User: My target is a CMP/dCMP-type deaminase domain-containing protein: MADETIVLNQLDEARLARQLKWDRRFLEIAQKVADWSKDPSTKVGTIIIDRNNRLVSTGYNGFPQGVLDLPERYNDRNAKYSMIIHSELNAIIFAKRDLRGYTLYSYPLQPCDRCAGPIIQTGIKRCVAPPCPPDKDTRWQKSFQVAQTMFKEAGVRLDLIELSPKYLGGISA

My starting binder is a nanobody: QVQLVESGGGLVQAGGSLRLSCAASGSISSPYPMGWYRQAPGKQRELVAAIIYSSNTKYADSVKGRFTLSRDNAKNTVYLQMNSLKPEDTAVYYCNVIDEDKYWGQGTQVTVSS

Folding the sequences together gives this model.
């Protein structure tokens, strides 16, 4: 006879493994979308997934459609930051539908404090991204901490998962 | 194939503590979502602790508050700190990836005497 603890843990494990499988698949898609960005320093991609695991929208960071992608603008910090639209905002805008209960995947970075507000206001319920790499630049870490606080207070789940080298170097064998 | 080596088991009296280690080897250069499992004699293997998101760990109810899972990415190692051990925690402990396909090592024996 099966121990009820064993049955409960196996059910939880299967659910967890399935969620991790899909989270990694969707982060890999966001990673591919990020490659389309023309930003020479930071390429970010976002996808939005509905409640049935269907791809609804994509976005990458870049200048608005019709604004010229002049290299000198991307190389001028002030011009770039004034003109650029974040991948999360692009994905939200391009979705052109109600996003309540949907999941947002961003790569290689979680949404910043500036994007957390709009994400909350759409009714998106969950965000998934890699964790911020440890470094000495505390400005990014502070922005991400503010975003995390906003998500927690608003009831938006933020899951930080590493896209392991297994997916980059092939599955072990 | 990810190859994982468990260590740190032993004999301990009830109320005592042990720290298990899970070192990754083979072709993977860093761990990814991982869990600790245990198998008592005559029982099926069960997941007792998992680390899947950098800010989130999950525990079976029977060990919550007593076991703590942590990860050292620099050493490619996952730890299970087991406190307030009970005789019912006696089992062979295994670490593994959270994935649909798994290969099991020999595990590490934990024996808690009353």
């Amino acid at each position: 006879m099966a121990d009820e603890t064993i049955v409960l843990n196996q059910l939880d494990e299967a659910r967890l493994a399935r969620q991790l499988k899909w989270d990694r698949r969707f982060l890999e898609i966001a990673q591919k979308v990020a490659d389309w960005s023309k930003d020479p320093s930071t390429k970010v991609g976002t996808i939005i997934i509905d409640r049935n695991n269907r791809l609804v929208s994509t976005g990458y960071n870049g200048f608005p459609q019709g604004v010229l992608d002049l290299p000198e603008r991307y190389n001028d910090r002030n011009a770039k930051y004034s003109m650029i639209i974040h991948s999360e905002l692009n994905a939200i805008i391009f979705a052109k539908r109600d996003l309540r209960g949907y999941t947002l995947y961003s790569y290689p970075l979680q949404p910043c404090d500036r994007c957390a507000g709009p994400i909350i206001q759409t009714g998106i319920k969950r965000c998934v991204a890699p964790p911020c790499p440890p470094d000495k630049d505390t400005r990014w870490q502070k922005s991400f901490q503010v975003a995390q606080t906003m998500f927690k207070e608003a009831g938006v789940r933020l899951d930080l998962i590493e896209l392991s080298p297994k997916y980059l170097g092939g599955i072990s064998a | 194939q990810v190859q994982l080596v468990e260590s740190g088991g032993g004999l301990v009296q009830a109320g005592g503590s042990l720290r298990l280690s899970c070192a990754a080897s083979g072709s993977i250069s860093s761990p990814y979502p991982m869990g600790w499992y245990r198998q008592a004699p005559g029982k099926q293997r069960e997941l007792v602790a998992a680390i899947i998101y950098s800010s989130n760990t999950k525990y079976a109810d029977s060990v919550k508050g007593r076991f703590t899972l942590s990860r050292d990415n620099a050493k490619n190692t996952v730890y299970l700190q087991m406190n307030s051990l009970k005789p019912e925690d006696t089992a062979v402990y295994y670490c593994n990836v959270i994935d649909e396909d798994k290969y099991w090592g020999q595990g590490t024996q934990v024996t808690v005497s009353s």

Where do they meet?

Reply: The structures and binding outcomes here are all computed, not measured. Numbering is sequential along each chain, with no antibody scheme.

The site spans a helical face and a strand of the target. Binder Pro33, Ile52 and Ile98 cover a hydrophobic patch around target Leu16 and Leu20, while binder Tyr37, Leu47 and Lys102 meet target Glu13. In CDR2, Tyr53 reaches both helix and strand, and Ser54 forms a backbone-to-backbone hydrogen bond with target Leu160. Each variant is compared with its parent, the best design so far.

User: Does S55M improve complementarity at the interface?

Reply: No, predicted binding is about the same, so the parent stays. Ser55 in CDR2 has no steady contact, and methionine only grazes target Leu160.

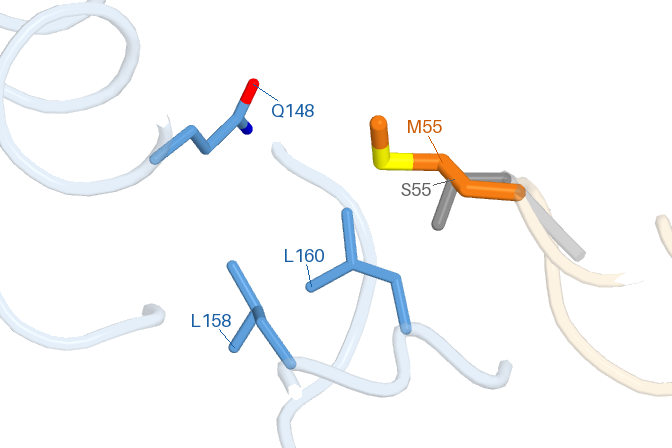
S55M near target Leu158 and Leu160, with the old side chain gray, the new one orange and target residues blue. Each close-up shows one of several predicted models, with close polar atoms joined by dashes; a bond that most other predictions lack is treated as absent in the text.

User: Is it true that I28M/I52T would leave binding unaffected?

Reply: No, predicted binding drops sharply. Ile28 in CDR1 has no steady contact, Ile52 rests against target Leu16, and the variant cannot be placed reliably. Polar threonine may suit that leucine poorly, but the edits are not separated.

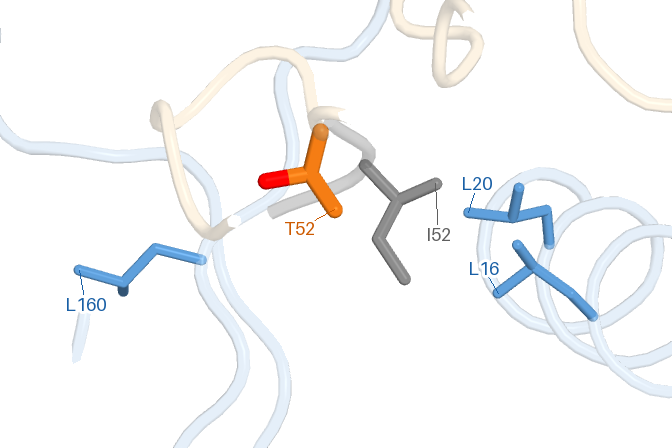
I52T laid onto the parent's pose, beside target Leu16 and Leu20.

User: True or false: Y53I would outperform the parent.

Reply: False, it is predicted to underperform badly. Binder Tyr53 hydrogen-bonds to target Gln19, Asp23 and Arg126 and lies against Leu20 and Asp159 through Ile161. Isoleucine has neither ring nor hydroxyl, which may be why no dependable pose emerges.

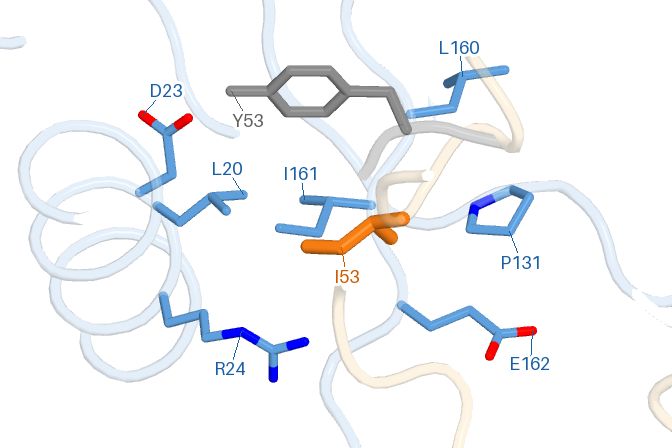
Y53I laid onto the parent's pose, near target Leu20, Asp23 and Ile161.

User: True or false: S27R/Y53N strengthens binding.

Reply: False; modelled binding gets weaker, and the pose is uncertain. Ser27 in CDR1 has no steady contact to lose. Asparagine is probably too short to replace the tyrosine's bonds, though either edit could contribute.

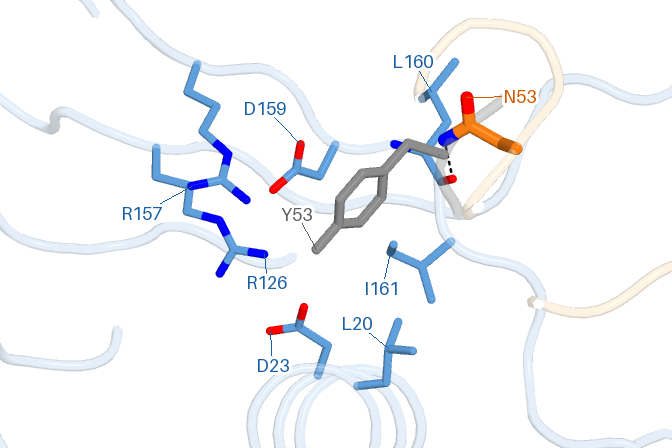
Y53N with target Asp23, Arg126 and Asp159.

User: So if I introduce P31L/Y53D, does binding go down?

Reply: Yes, it falls steeply in the prediction, with no trustworthy placement. Pro31 in CDR1 only brushes target Glu162. Aspartate at binder position 53 would put negative charge near target Asp23 and Asp159, plausibly part of the cost.

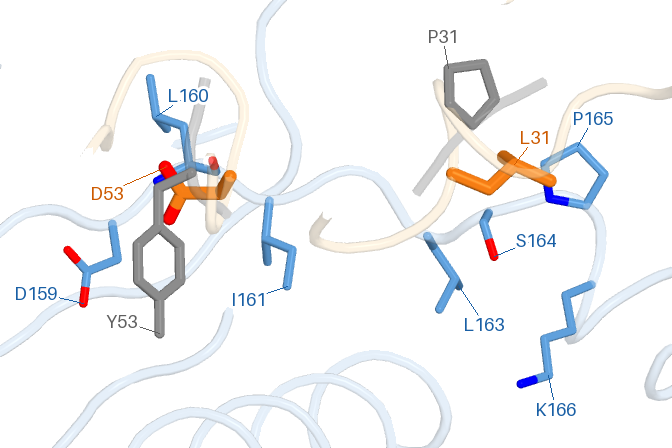
P31L/Y53D laid onto the parent's pose, near target Asp159, Ile161 and Ser164.

User: If we introduce P33D, should we expect the binder to improve?

Reply: No, expect a large decline. Pro33 in CDR1 sits against target Leu20, where a carboxylate is probably costly to bury. The variant's own contacts are unresolved.

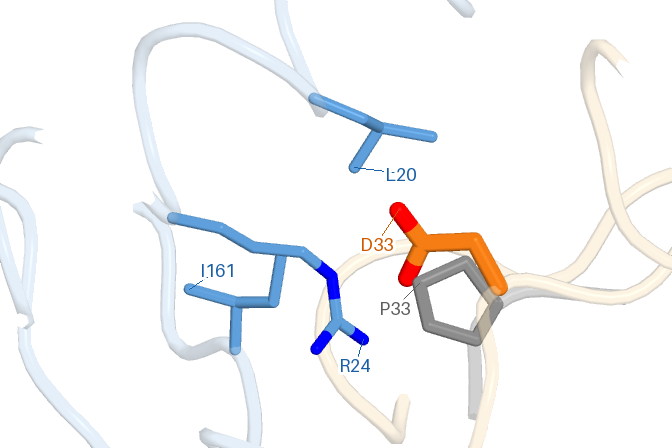
P33D laid onto the parent's pose, beside target Leu20 and Arg24.

User: Does Y53F/S54I improve the fit to the target?

Reply: No, predicted binding worsens and the docking becomes unclear. Phenylalanine keeps the ring but lacks the hydrogen-bonding hydroxyl. Isoleucine could in principle keep the backbone bond to target Leu160, so the hydroxyl is a suspect, though not isolated.

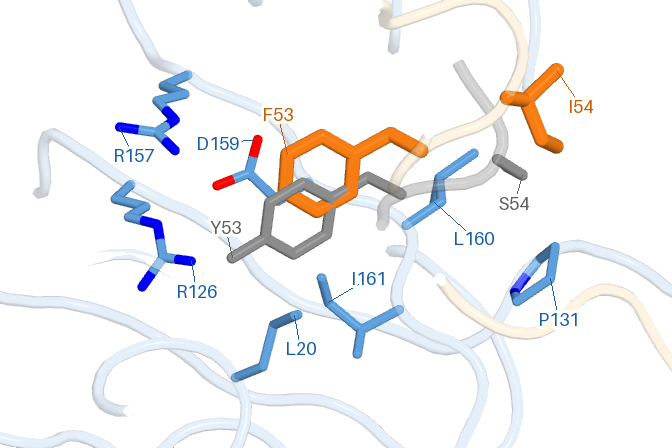
Y53F/S54I with target Arg126, Pro131 and Leu160.

User: Would Y53R/S54R leave binding unaffected?

Reply: No, computed binding drops heavily, and no reliable pose remains. Two long, positive side chains may fit poorly where the tyrosine and serine meet the target, close to its own Arg126.

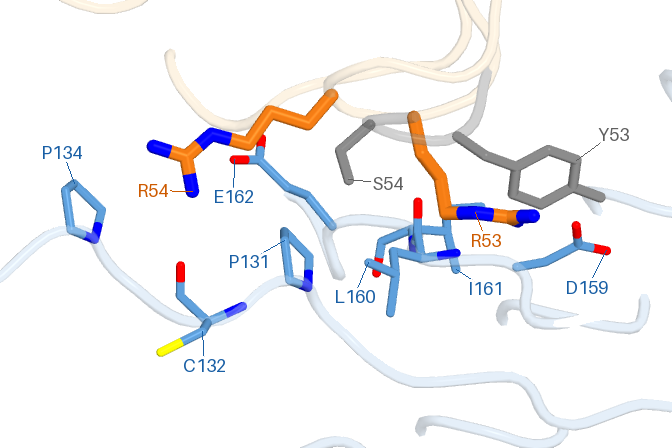
Y53R/S54R laid onto the parent's pose, near target Pro131, Asp159 and Glu162.

User: True or false: I52V/N56R would beat the parent.

Reply: False, it is predicted to fall far short, with its placement in doubt. Valine trims the side chain touching target Leu16, while Asn56 in CDR2 has no steady contact. Arginine might be repelled by target Arg157, but the pair leaves the cause open.

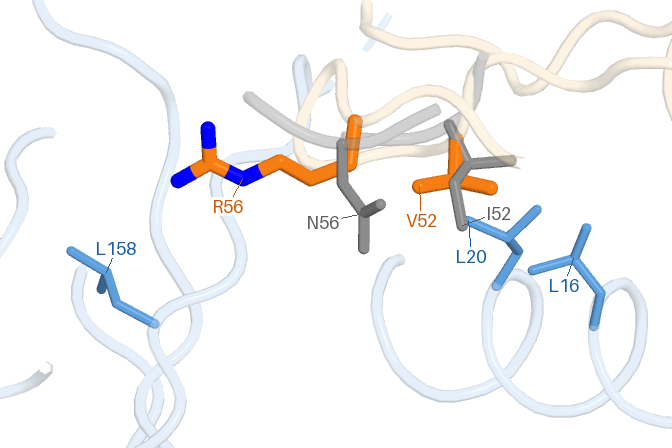
I52V/N56R laid onto the parent's pose, near target Leu16, Leu20 and Leu158.

User: True or false: P31A/I98S strengthens binding.

Reply: False; predicted binding gets much weaker, without a settled pose. Ile98 in CDR3 covers target Leu16, Ala17 and Leu20. Swapping it for small, polar serine probably matters more than altering binder Pro31, which scarcely reaches the target.

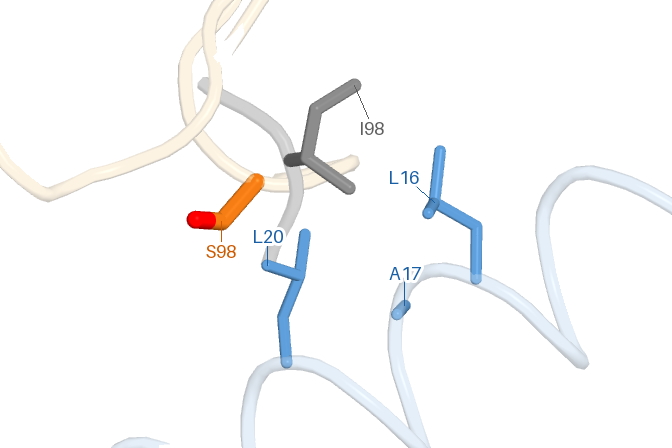
I98S laid onto the parent's pose, beside target Leu16, Ala17 and Leu20.

User: So if I introduce just I52L, does binding go down?

Reply: Yes, predicted binding drops sharply, and the complex is uncertain. Leucine is about as hydrophobic as isoleucine but branches farther from the backbone, suggesting that shape matters against target Leu16.

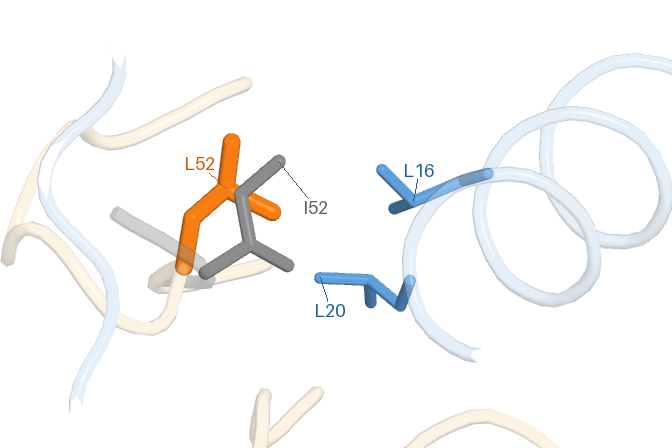
I52L laid onto the parent's pose, beside target Leu16 and Leu20.

User: Should we expect an improvement from S30D?

Reply: No, expect a decline. Ser30 in CDR1 has no steady partner and the variant has no dependable pose, so the contacts do not explain this.

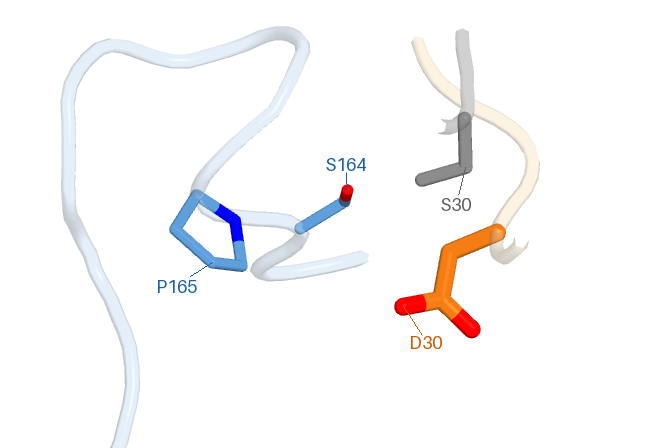
S30D near target Ser164 and Pro165.

User: Does Y53W improve complementarity?

Reply: No, modelled binding worsens, and the new contacts are unclear. Tryptophan is aromatic, but its bulkier ring probably cannot reproduce tyrosine's bonds to target Gln19, Asp23 and Arg126.

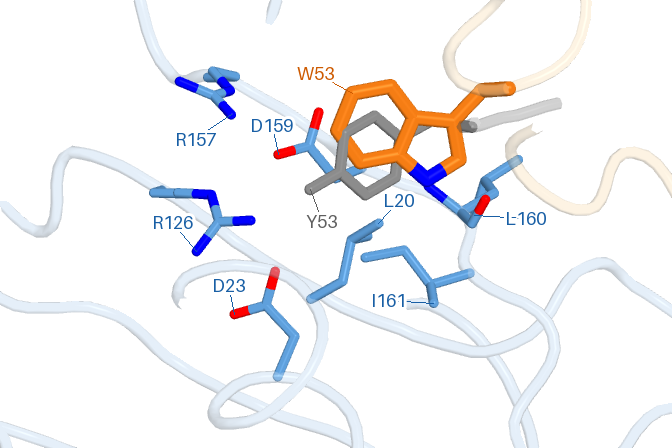
Y53W with target Leu20, Asp23 and Arg126.

User: Is it true that S30I/Y53H would make no difference?

Reply: No, predicted binding falls a long way, with no convincing placement. Binder Ser30 has no steady contact, and histidine lacks tyrosine's reach toward its polar partners. Either edit may be responsible.

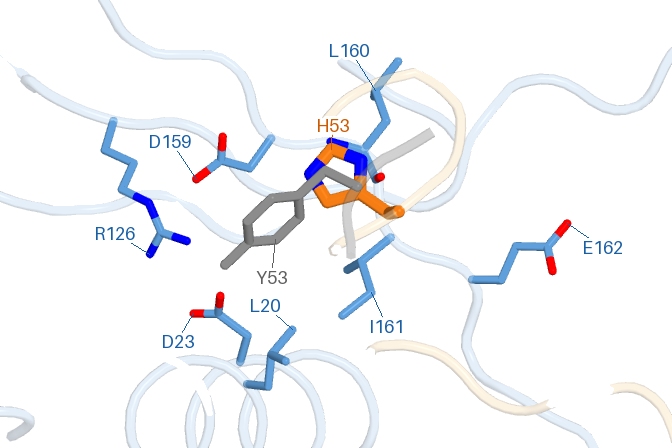
Y53H laid onto the parent's pose, near target Asp23, Arg126 and Asp159.

User: True or false: I52V/K58E would outperform the parent.

Reply: True, it is predicted to bind better, and it becomes the parent. In CDR2, Lys58 has no steady contact, whereas Glu58 forms a salt bridge with target Arg15. Binder Val52 touches target Leu20 as well as Leu16.

The pose shifts: binder Tyr53 settles against target Gln19 and Asp23, and binder Ser54 adds a hydrogen bond to the target's Leu160 backbone. In CDR3, Ile98 leaves target Leu20, and Glu100 loses its packing and salt bridge with target Lys21. Since I52V also appears in a losing pair, the new charge match is a plausible cause, though K58E is never tried alone.

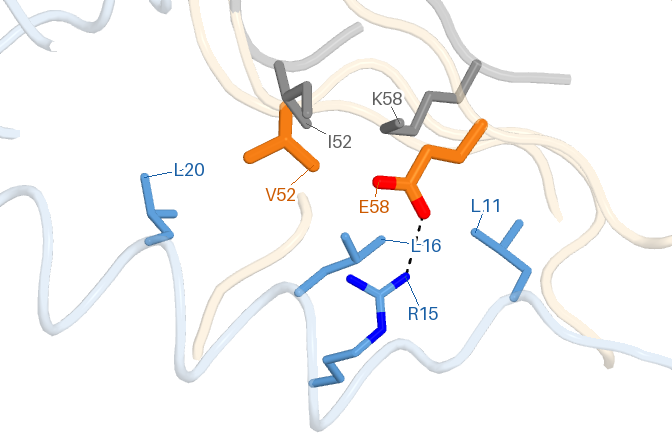
I52V/K58E with target Arg15, Leu16 and Leu20.

User: True or false: S55N strengthens binding.

Reply: True, predicted binding improves, and the edit is kept. Binder Ser55 only skims target Leu158 in this parent. Asn55 hydrogen-bonds to the backbone of target Leu158 and Leu160 and rests against the latter. Its amide can both donate and accept hydrogen bonds, which likely suits a strand edge as methionine cannot. Binder Tyr53 loses its added packing against target Gln19 and Asp23.

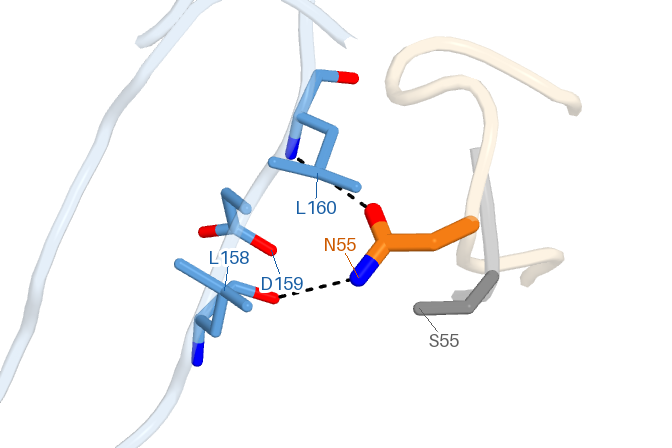
S55N with target Leu158, Asp159 and Leu160.

User: So if I introduce S54V, does binding go down?

Reply: No, it goes up in the prediction, giving a new parent. Valine gives up serine's side-chain hydrogen bond to target Leu160 but keeps the backbone pairing and nestles against target Leu160 and Glu162. The pose shifts, bringing binder Pro31 against that glutamate too. The added packing seems to outweigh the lost bond.

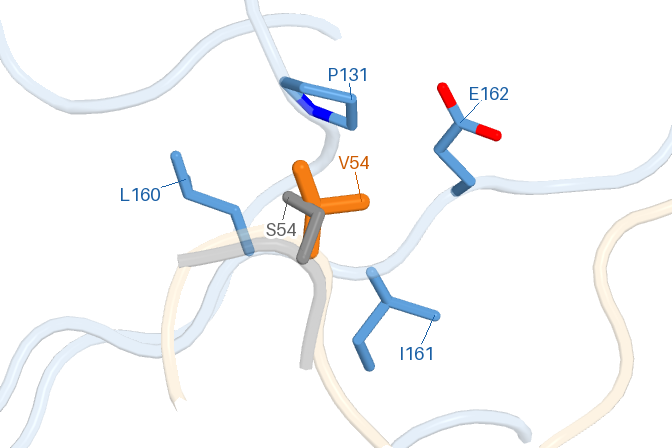
S54V with target Pro131, Leu160 and Glu162.

User: If we introduce V52P/N56Q, should we expect the binder to improve?

Reply: Yes, improvement is expected, and both edits are kept. By now binder Asn56 hydrogen-bonds to target Asp159 and the Leu158 backbone; the longer Gln56 retains both bonds and also lies against target Arg157. Binder Pro52 keeps target Leu16 but releases Leu20, which binder Tyr53 now touches. Binder Val54 trades target Glu162 for Pro131, and binder Ile98 loses target Ala17. Proline may stiffen the loop, but neither edit can be credited alone.

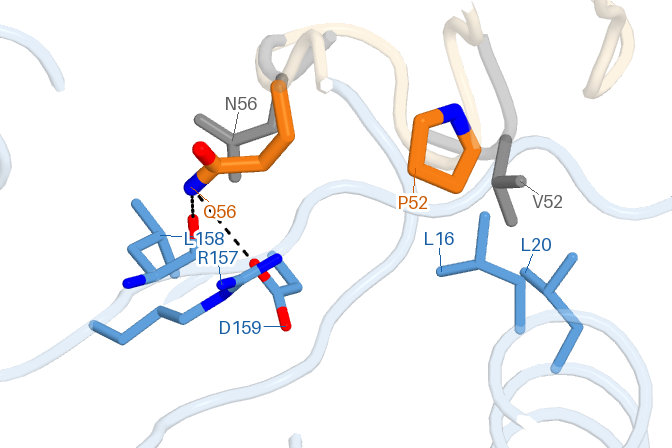
V52P/N56Q with target Leu16, Arg157, Leu158 and Asp159.

User: Which design is best overall?

Reply: This last variant, carrying I52P/S54V/S55N/N56Q/K58E, has a confidently modelled interface and is predicted to bind far better than the start: QVQLVESGGGLVQAGGSLRLSCAASGSISSPYPMGWYRQAPGKQRELVAAIPYVNQTEYADSVKGRFTLSRDNAKNTVYLQMNSLKPEDTAVYYCNVIDEDKYWGQGTQVTVSS

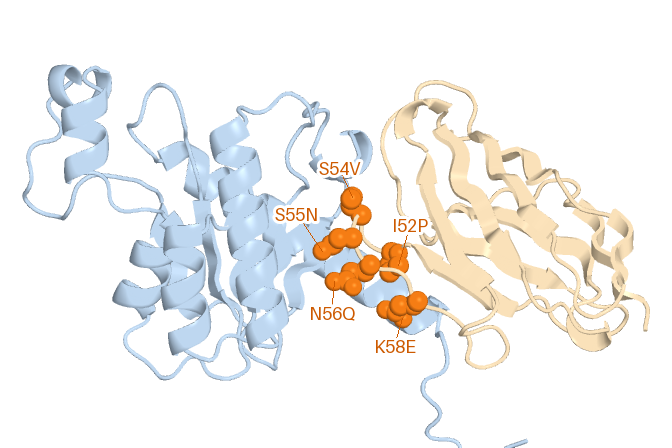
The final complex, with the target pale blue, the binder pale orange and side chains that differ from the start as orange spheres.

User: What does this target want from a binder?

Reply: The predictions favor a CDR2 that follows the target's Arg157 to Ile161 strand. Keep binder Tyr53, whose ring and hydroxyl link that strand to the helix; every variant replacing it fares worse. Follow it with a compact hydrophobic Val54 that preserves backbone pairing, then the amides Asn55 and Gln56 for hydrogen bonds. Acidic binder Glu58 completes the set, forming salt bridges with target Arg15 and Arg157 in the final model.

They also favor nonpolar binder Pro33, Pro52 and Ile98 over target Leu16 and Leu20. Binder Tyr37 and Lys102 hold target Glu13, and binder Leu47 and Ala50 cover target Leu11, though no edit tests these positions.

In the binder, avoid aspartate at 30 or 33 and leucine at 52. Threonine at 52, serine at 98 and arginine at 54 or 56 also look unfavorable, but only on the evidence of paired edits.